# Fitting a minibinder to the DsbD N-terminal domain

A surface that mixes exposed hydrocarbon, acidic side chains and open backbone poses a double problem: a binder must cover the greasy parts without stranding the polar ones. Such was the site on this target, a *Solimonas* protein containing the N-terminal domain of the thiol:disulfide interchange protein DsbD. All structures and binding outcomes described here were computed, not measured.

Target sequence: MSLIRLTGAALLVVSTAAAANTHLFDGPASANDLLTAAQAFSMLPVERHGQSLHLSWSIAPGYYLYRQRIKVETLAPSAAGVEAIRLPDGIAHHDDHFGDVEIYRNDLEADVPLSATPSAPLRVRVTYQGCADAGVCYPPQTVVQTIAP

Starting minibinder, 63 residues: GFSREEMEEFIKFLQKKAPGPEFFASFDFKKGDKAIKLVMRYFYKRYPKEFEEELKKLLKKKQ

A model of the two together, with the target as the first chain:
Amino acid sequence: MSLIRLTGAALLVVSTAAAANTHLFDGPASANDLLTAAQAFSMLPVERHGQSLHLSWSIAPGYYLYRQRIKVETLAPSAAGVEAIRLPDGIAHHDDHFGDVEIYRNDLEADVPLSATPSAPLRVRVTYQGCADAGVCYPPQTVVQTIAP
Amino acid sequence: GFSREEMEEFIKFLQKKAPGPEFFASFDFKKGDKAIKLVMRYFYKRYPKEFEEELKKLLKKKQ
Repeated sequence: MSLIRLTGAALLVVSTAAAANTHLFDGPASANDLLTAAQAFSMLPVERHGQSLHLSWSIAPGYYLYRQRIKVETLAPSAAGVEAIRLPDGIAHHDDHFGDVEIYRNDLEADVPLSATPSAPLRVRVTYQGCADAGVCYPPQTVVQTIAP
Repeated sequence: GFSREEMEEFIKFLQKKAPGPEFFASFDFKKGDKAIKLVMRYFYKRYPKEFEEELKKLLKKKQ
């Protein structure tokens, strides 16, 4: 009894219509490609400066943050609260998303006064939101950090 | 081709299926076609299999 071995014929792979259409988006990286939110809006570690917190963002070229969408709050338990954030003047801007607003480009630094000198670690939540000039807006970003007393 | 509405719906489906913190709260209407292309490139580079699966479904609906 001879064992019949099926030697495989070369499997011809034919490109599908879906694969052909996706070639429009497959190409080398471009300076116009969208960044991740973390790359576009990079928040540095929060610093403690006396009875204030110092916030810093690096904002990629072609991106911007909304002044009106920046929030800072302490999380329970907390021996100190945050007072009103001290934001610099922004650039006047209009878009269909939020209407007449102020924006920041390149770098943003802000100070947040504390209501008291903390005697224990302080948990802080920072919220911010921005867009690409290409007309794409990212969802709100949230960072939680613990600040030593 | 595909209408703007079809492409926006495709991106919404893709955002639900792609792993990760995906997004896009809005598009500027005047920049919409460029924005849609950039978003599609973003998802294709990061989630090529999910992109191709959803595109195949969309192409079959058009036939």

The binder's second helix initially lay against target Phe25, Leu34 and Val136, while the preceding loop reached target His97, Gly135 and Tyr138. Each candidate was compared with its parent, the best design up to that point.

## 1. Q15E and S26M

Introducing Q15E and S26M sharply lowered the predicted affinity, and the parent was kept. Gln15, in the first helix, had made no steady contact, but loop residue Ser26 had hydrogen-bonded to target His97. Methionine cannot replace that hydroxyl, a possible reason why no reliable complex emerged.

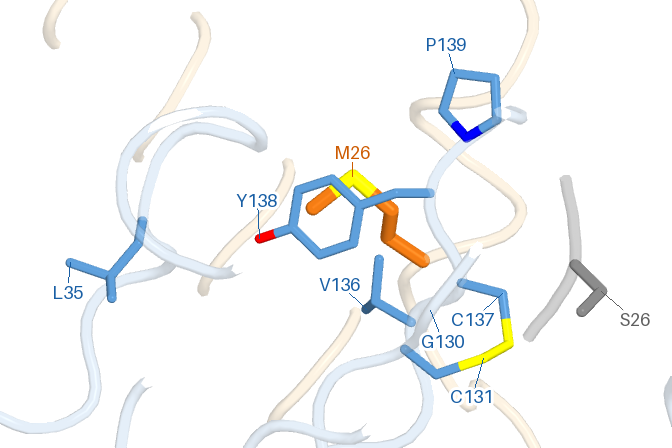
S26M overlaid on the parent's pose near target Val136, Cys137 and Tyr138, with the old side chain gray, the new one orange and target residues blue. Each close-up shows one of several predicted models, with close polar atoms joined by dashes; the text follows the consensus of the predictions, so the two can differ.

## 2. R46N and L55I

With R46N and L55I swapped in, modelled binding was about the same, so the parent stayed. Arg46 in the second helix had grazed target Leu34, Thr36 and Gln39, and Leu55 in the third had grazed Ala18, Asn21 and Thr22. Neither replacement held a contact, and the binder shifted, losing some packing elsewhere. Both positions appeared peripheral.

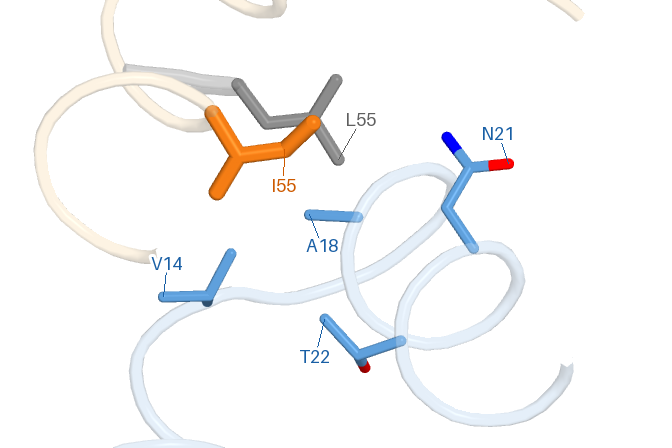
L55I beside target Val14, Ala18, Asn21 and Thr22.

## 3. S26W and A35Y

The S26W and A35Y variant was predicted to bind far more weakly and was discarded. No dependable pose was found. Ser26 had bonded to target His97, while Ala35, in the second helix, had lain just against target Ala134, Gly135 and Val136. Either large aromatic ring may have crowded the interface.

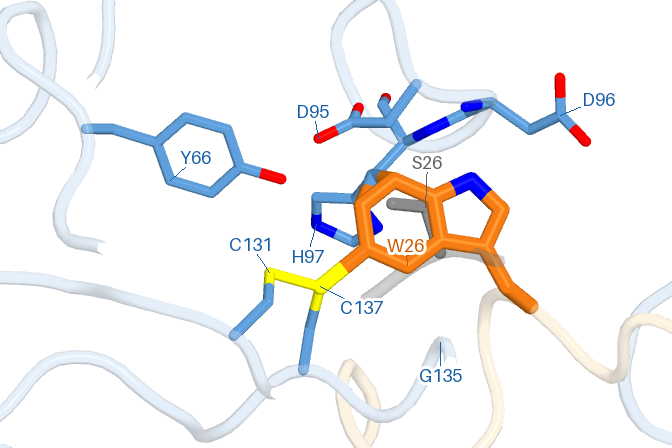
S26W with target Asp96, His97, Gly135 and Cys137.

## 4. A35V and Y42L

The A35V and Y42L substitutions seemed to hurt badly in the prediction and were dropped. The complex could not be placed with confidence. Valine added branching where Ala35 approached the target, and leucine removed the second-helix ring that had rested on target Leu34 and Thr36. Either could have spoiled the fit.

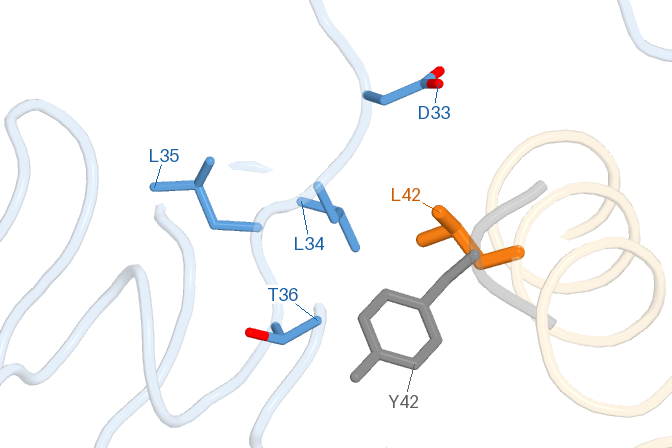
Y42L beside target Asp33, Leu34, Leu35 and Thr36.

## 5. P21G and E22P

Once P21G and E22P were introduced, the binder was predicted to bind more tightly, and it became the parent. Neither loop position had previously held a contact. Now Pro22 packed against target Leu34, Val136 and Tyr138, and Gly21 brushed Tyr138 and Pro139.

A nonpolar ring suits that patch better than a carboxylate, and glycine may have let the loop turn toward it. The pose shifted, and the gain came despite losing hydrogen bonds from binder Ser26 to target His97 and from binder Lys31 to the target Asp133 backbone.

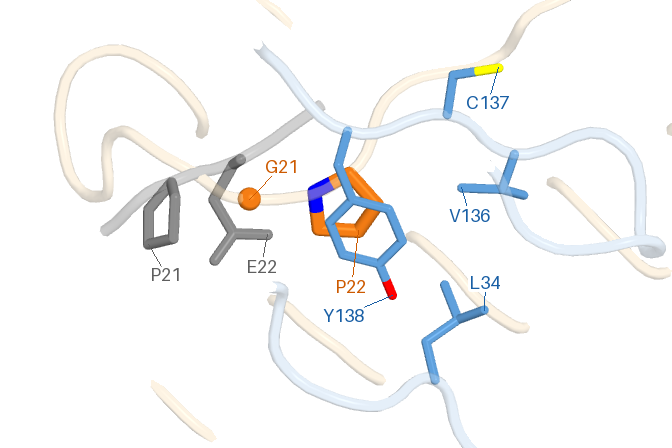
P21G and E22P with target Leu34, Val136, Cys137 and Tyr138, the old binder overlaid on the new pose.

## 6. S26M and R46N

Introducing S26M and R46N lowered the computed affinity, and neither was retained. Met26 only skimmed target Asp96 and Gly135, as serine now did, while Asn46 lost arginine's light touch on target Leu34 and Thr36. Since R46N had been tolerated in an earlier pairing, methionine was the likelier cause, though the contacts did not show why.

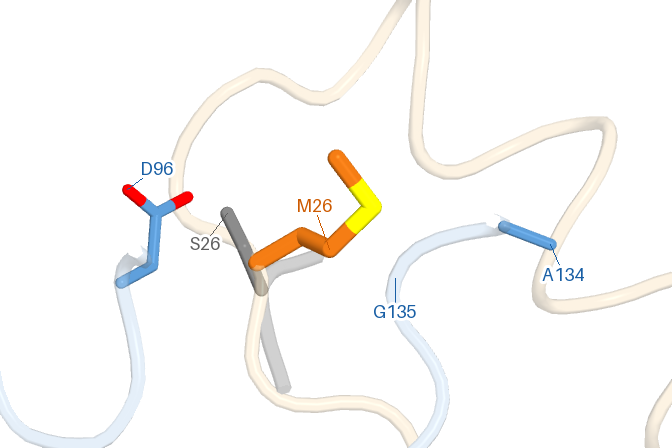
S26M near target Asp96, Ala134 and Gly135.

## 7. K12E and G32N

Swapping in K12E and G32N left predicted binding level with the parent, which was kept. These positions, in the first and second helices, had no steady target contact before or after. Even a charge reversal apparently mattered little there.

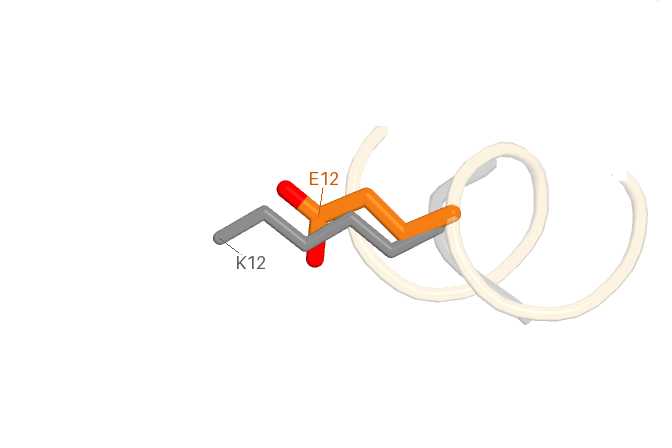
K12E, with no target residue close enough to be drawn.

## 8. Y42F and Q63W

The variant carrying Y42F and Q63W had weaker modelled binding and was set aside. Phe42 still packed on target Leu34 and Thr36, and the terminal residue stayed clear of the target. The missing tyrosine hydroxyl or the added tryptophan could have been responsible, as the contacts gave no explanation.

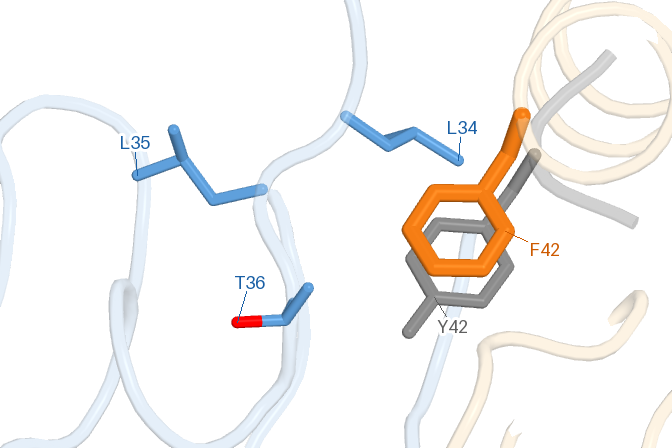
Y42F against target Leu34, Leu35 and Thr36.

## 9. P22E and A25G

P22E and A25G appeared to weaken computed binding, so the parent stood. The restored glutamate left the patch of target Leu34, Val136 and Tyr138 and merely grazed Pro139. Gly25 lost alanine's packing on target His97 and its backbone hydrogen bond to Gly135.

In the shifted pose, binder Lys31 regained its bond to target Asp133, and binder Lys45 traded a backbone bond for a salt bridge to target Asp33. These polar gains apparently could not offset a looser loop.

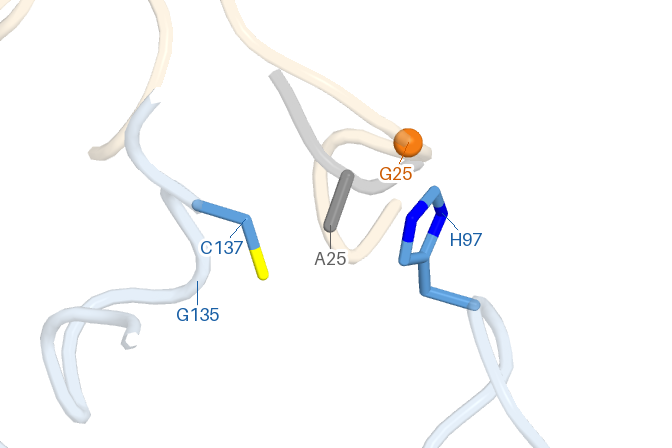
A25G beside target His97, Gly135 and Cys137.

## 10. F24K and I36E

Once F24K and I36E were in place, predicted binding tightened, and this candidate became the parent. Loop residue 24 only brushed target Gly135 in either form, and position 36 in the second helix made no steady contact.

The gains lay nearby: binder Ser26 packed on target Gly135 and formed a backbone hydrogen bond with it, and binder Phe27 packed on target Asp96. Replacing little-used hydrophobic side chains with charged ones may have helped the loop settle.

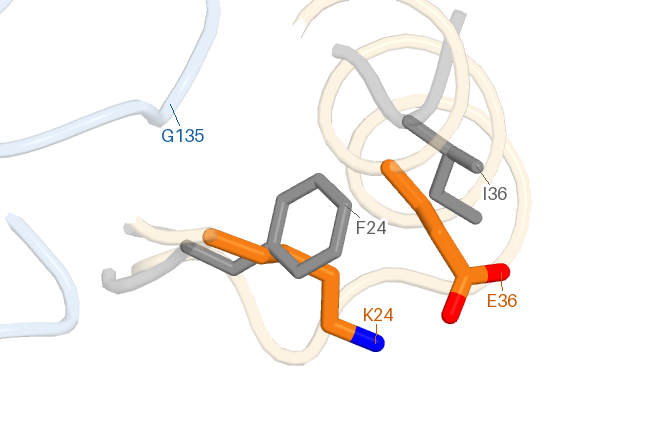
F24K and I36E, with target Gly135.

## 11. G1S and L55F

Introducing G1S and L55F reduced the predicted affinity, and both were dropped. Residue 1 stayed free of the target, while position 55 moved from packing on target Val14 to Asn21 and Thr22. The pose shifted, breaking the backbone bonds from binder Ala25 and Ser26 to target Gly135. The larger ring may have levered the distant loop out of place.

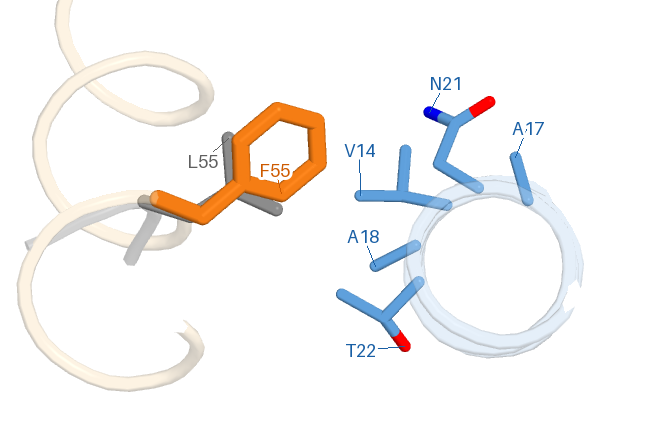
L55F among target Val14, Ala18, Asn21 and Thr22.

## 12. M7E and L59H

With M7E and L59H swapped in, the design was a far weaker binder in the prediction and was rejected. In the first helix, Glu7 lost methionine's packing on target Leu11. In the third, His59 hydrogen-bonded to target Asn21, where leucine had only brushed Ala18. The binder moved and again lost its backbone bonds to target Gly135, probably a greater cost than the new bond could repay.

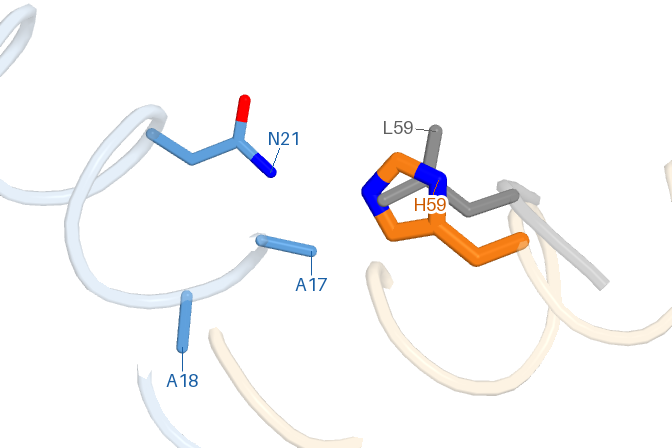
L59H near target Ala17, Ala18 and Asn21.

## 13. G21V and L59I

Binding of the G21V and L59I variant was computed to be far weaker, and the parent remained. No credible pose survived. Gly21 had sat close to target Cys137, Tyr138 and Pro139, and Leu59 had just reached target Ala18. Valine's bulk and restricted backbone seemed the likelier trouble, although the substitutions were not separated.

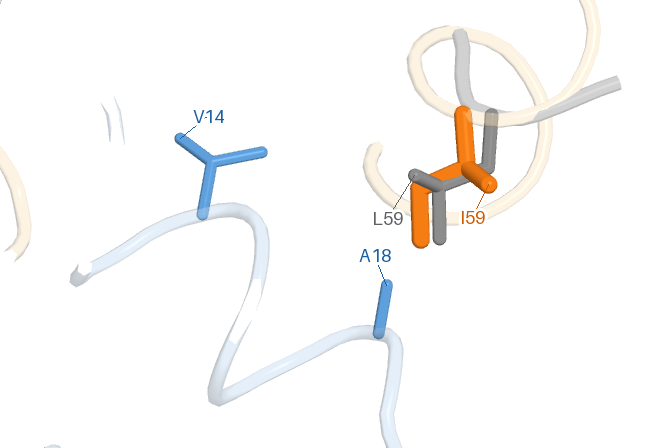
L59I overlaid on the parent's pose near target Val14 and Ala18.

## 14. F2T and R46K

F2T and R46K seemed to do severe harm to modelled binding and were not carried forward. Near the N-terminus, Thr2 lost phenylalanine's packing on target Leu11. Lys46 kept only a faint contact with target Thr36. As the binder shifted, its Ala25 came away from target His97, Gly135 and Cys137, suggesting that the terminal ring had helped steady the whole arrangement.

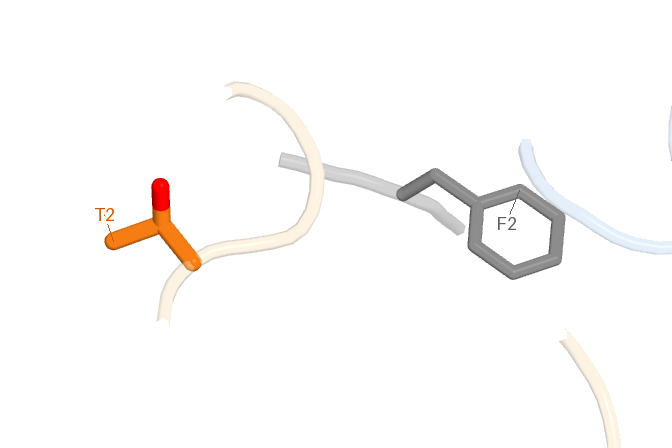
F2T with the old binder overlaid on the new pose and no target residue close enough to be drawn.

## 15. F2L and P22W

Once F2L and P22W were introduced, predicted binding became far weaker, and the candidate was abandoned. Leu2 failed to hold target Leu11, and Trp22 lost proline's contacts with target Leu34, Val136 and Tyr138. In the altered pose, binder Phe27 reached Val136 and Tyr138, but binder Phe23 lost target His97 and Cys137. Hydrophobicity alone was apparently no substitute for shape.

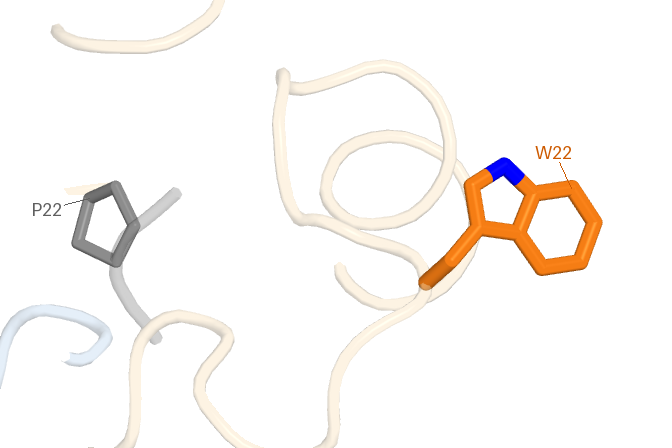
P22W with the old binder overlaid on the new pose and no target residue near enough to appear.

## 16. V39I and Y42E

Introducing V39I and Y42E greatly lowered the expected affinity, so the parent was retained. The docking became unreliable. In the second helix, Val39 had packed on target Val136, and Tyr42 on Leu34 and Thr36. Isoleucine may have overfilled its space, while glutamate brought charge to a largely nonpolar contact near acidic target Asp33.

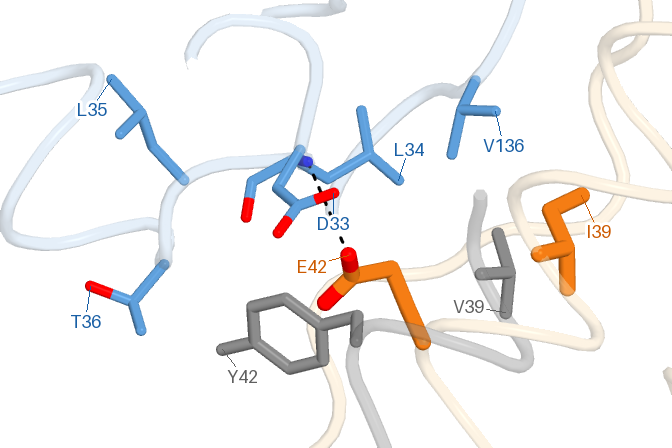
V39I and Y42E with target Asp33, Leu34, Thr36 and Val136.

## 17. A35E and F51H

Swapping in A35E and F51H gave a far weaker predicted binder, which was discarded. It had no trustworthy pose. Ala35 had packed on target Gly135, probably leaving little room for a carboxylate. Phe51, in the third helix, had packed on target Phe25, a contact less suited to polar histidine.

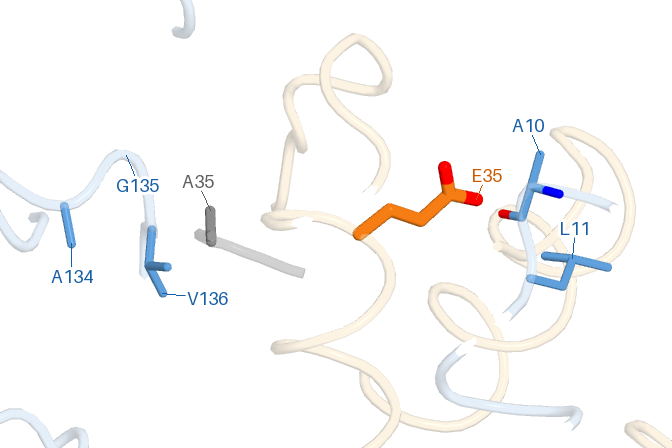
A35E overlaid on the parent's pose near target Ala134, Gly135 and Val136.

## 18. F10L and D33E

The F10L and D33E variant was predicted to bind more strongly than the parent and replaced it. Neither position, in the first and second helices respectively, held a target contact before or after. Binder Phe2, however, gained packing on target Phe25. A small adjustment within the binder may have allowed this, but the credit could not be assigned to either substitution.

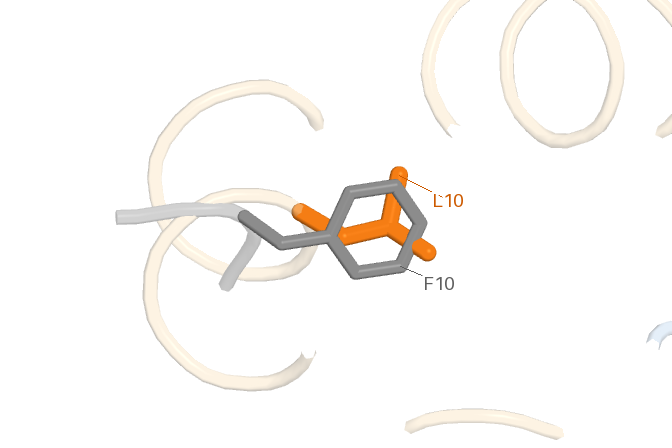
F10L, with no target residue within drawing distance.

## The resulting design

Candidate 18 was the best overall, with a confidently modelled interface and far stronger predicted binding than the start. It carried F10L, P21G, E22P, F24K, D33E and I36E.

Final sequence: GFSREEMEELIKFLQKKAPGGPFKASFDFKKGEKAEKLVMRYFYKRYPKEFEEELKKLLKKKQ

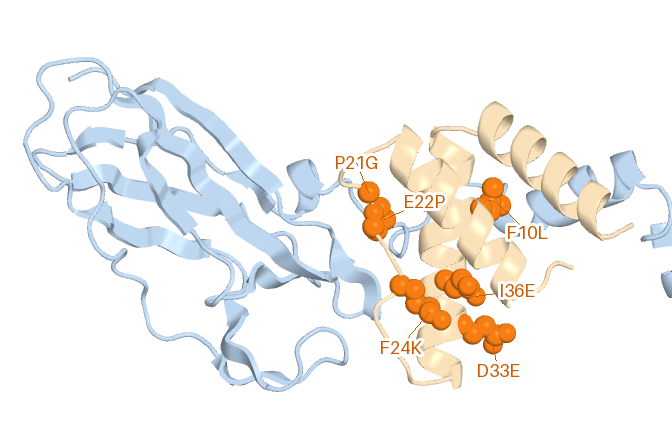
The final complex, with the target pale blue, the binder pale orange and side chains that differ from the start as orange spheres.

The predictions favored a closely fitted binder loop: flexible Gly21, compact Pro22 on target Leu34, Val136 and Tyr138, and aromatic Phe23 against target His97 and Cys137 through Pro139. Backbone hydrogen bonds joined binder Phe23 to target Cys137, and the small binder residues Ala25 and Ser26 to target Gly135.

Target Phe25 was covered by binder Phe2, Met40, Arg41, Tyr44 and Phe51, mostly large hydrophobic or aromatic side chains. Arg41 also bonded to the target backbone and paired with target Asp33, although it was never varied. Along the same helix, the favored designs kept small Ala35, Val39 on target Val136, and Leu38 and Tyr42 on target Leu34.

With the caution that substitutions always came in pairs, the predictions argued against enlarging binder positions 21, 22, 26 and 35, or replacing Phe2, Tyr42 or Phe51. They accepted charged side chains at positions making little or no contact, such as 24 and 36, and disfavored trading the loop's backbone pairing for new contacts at the edge of the site.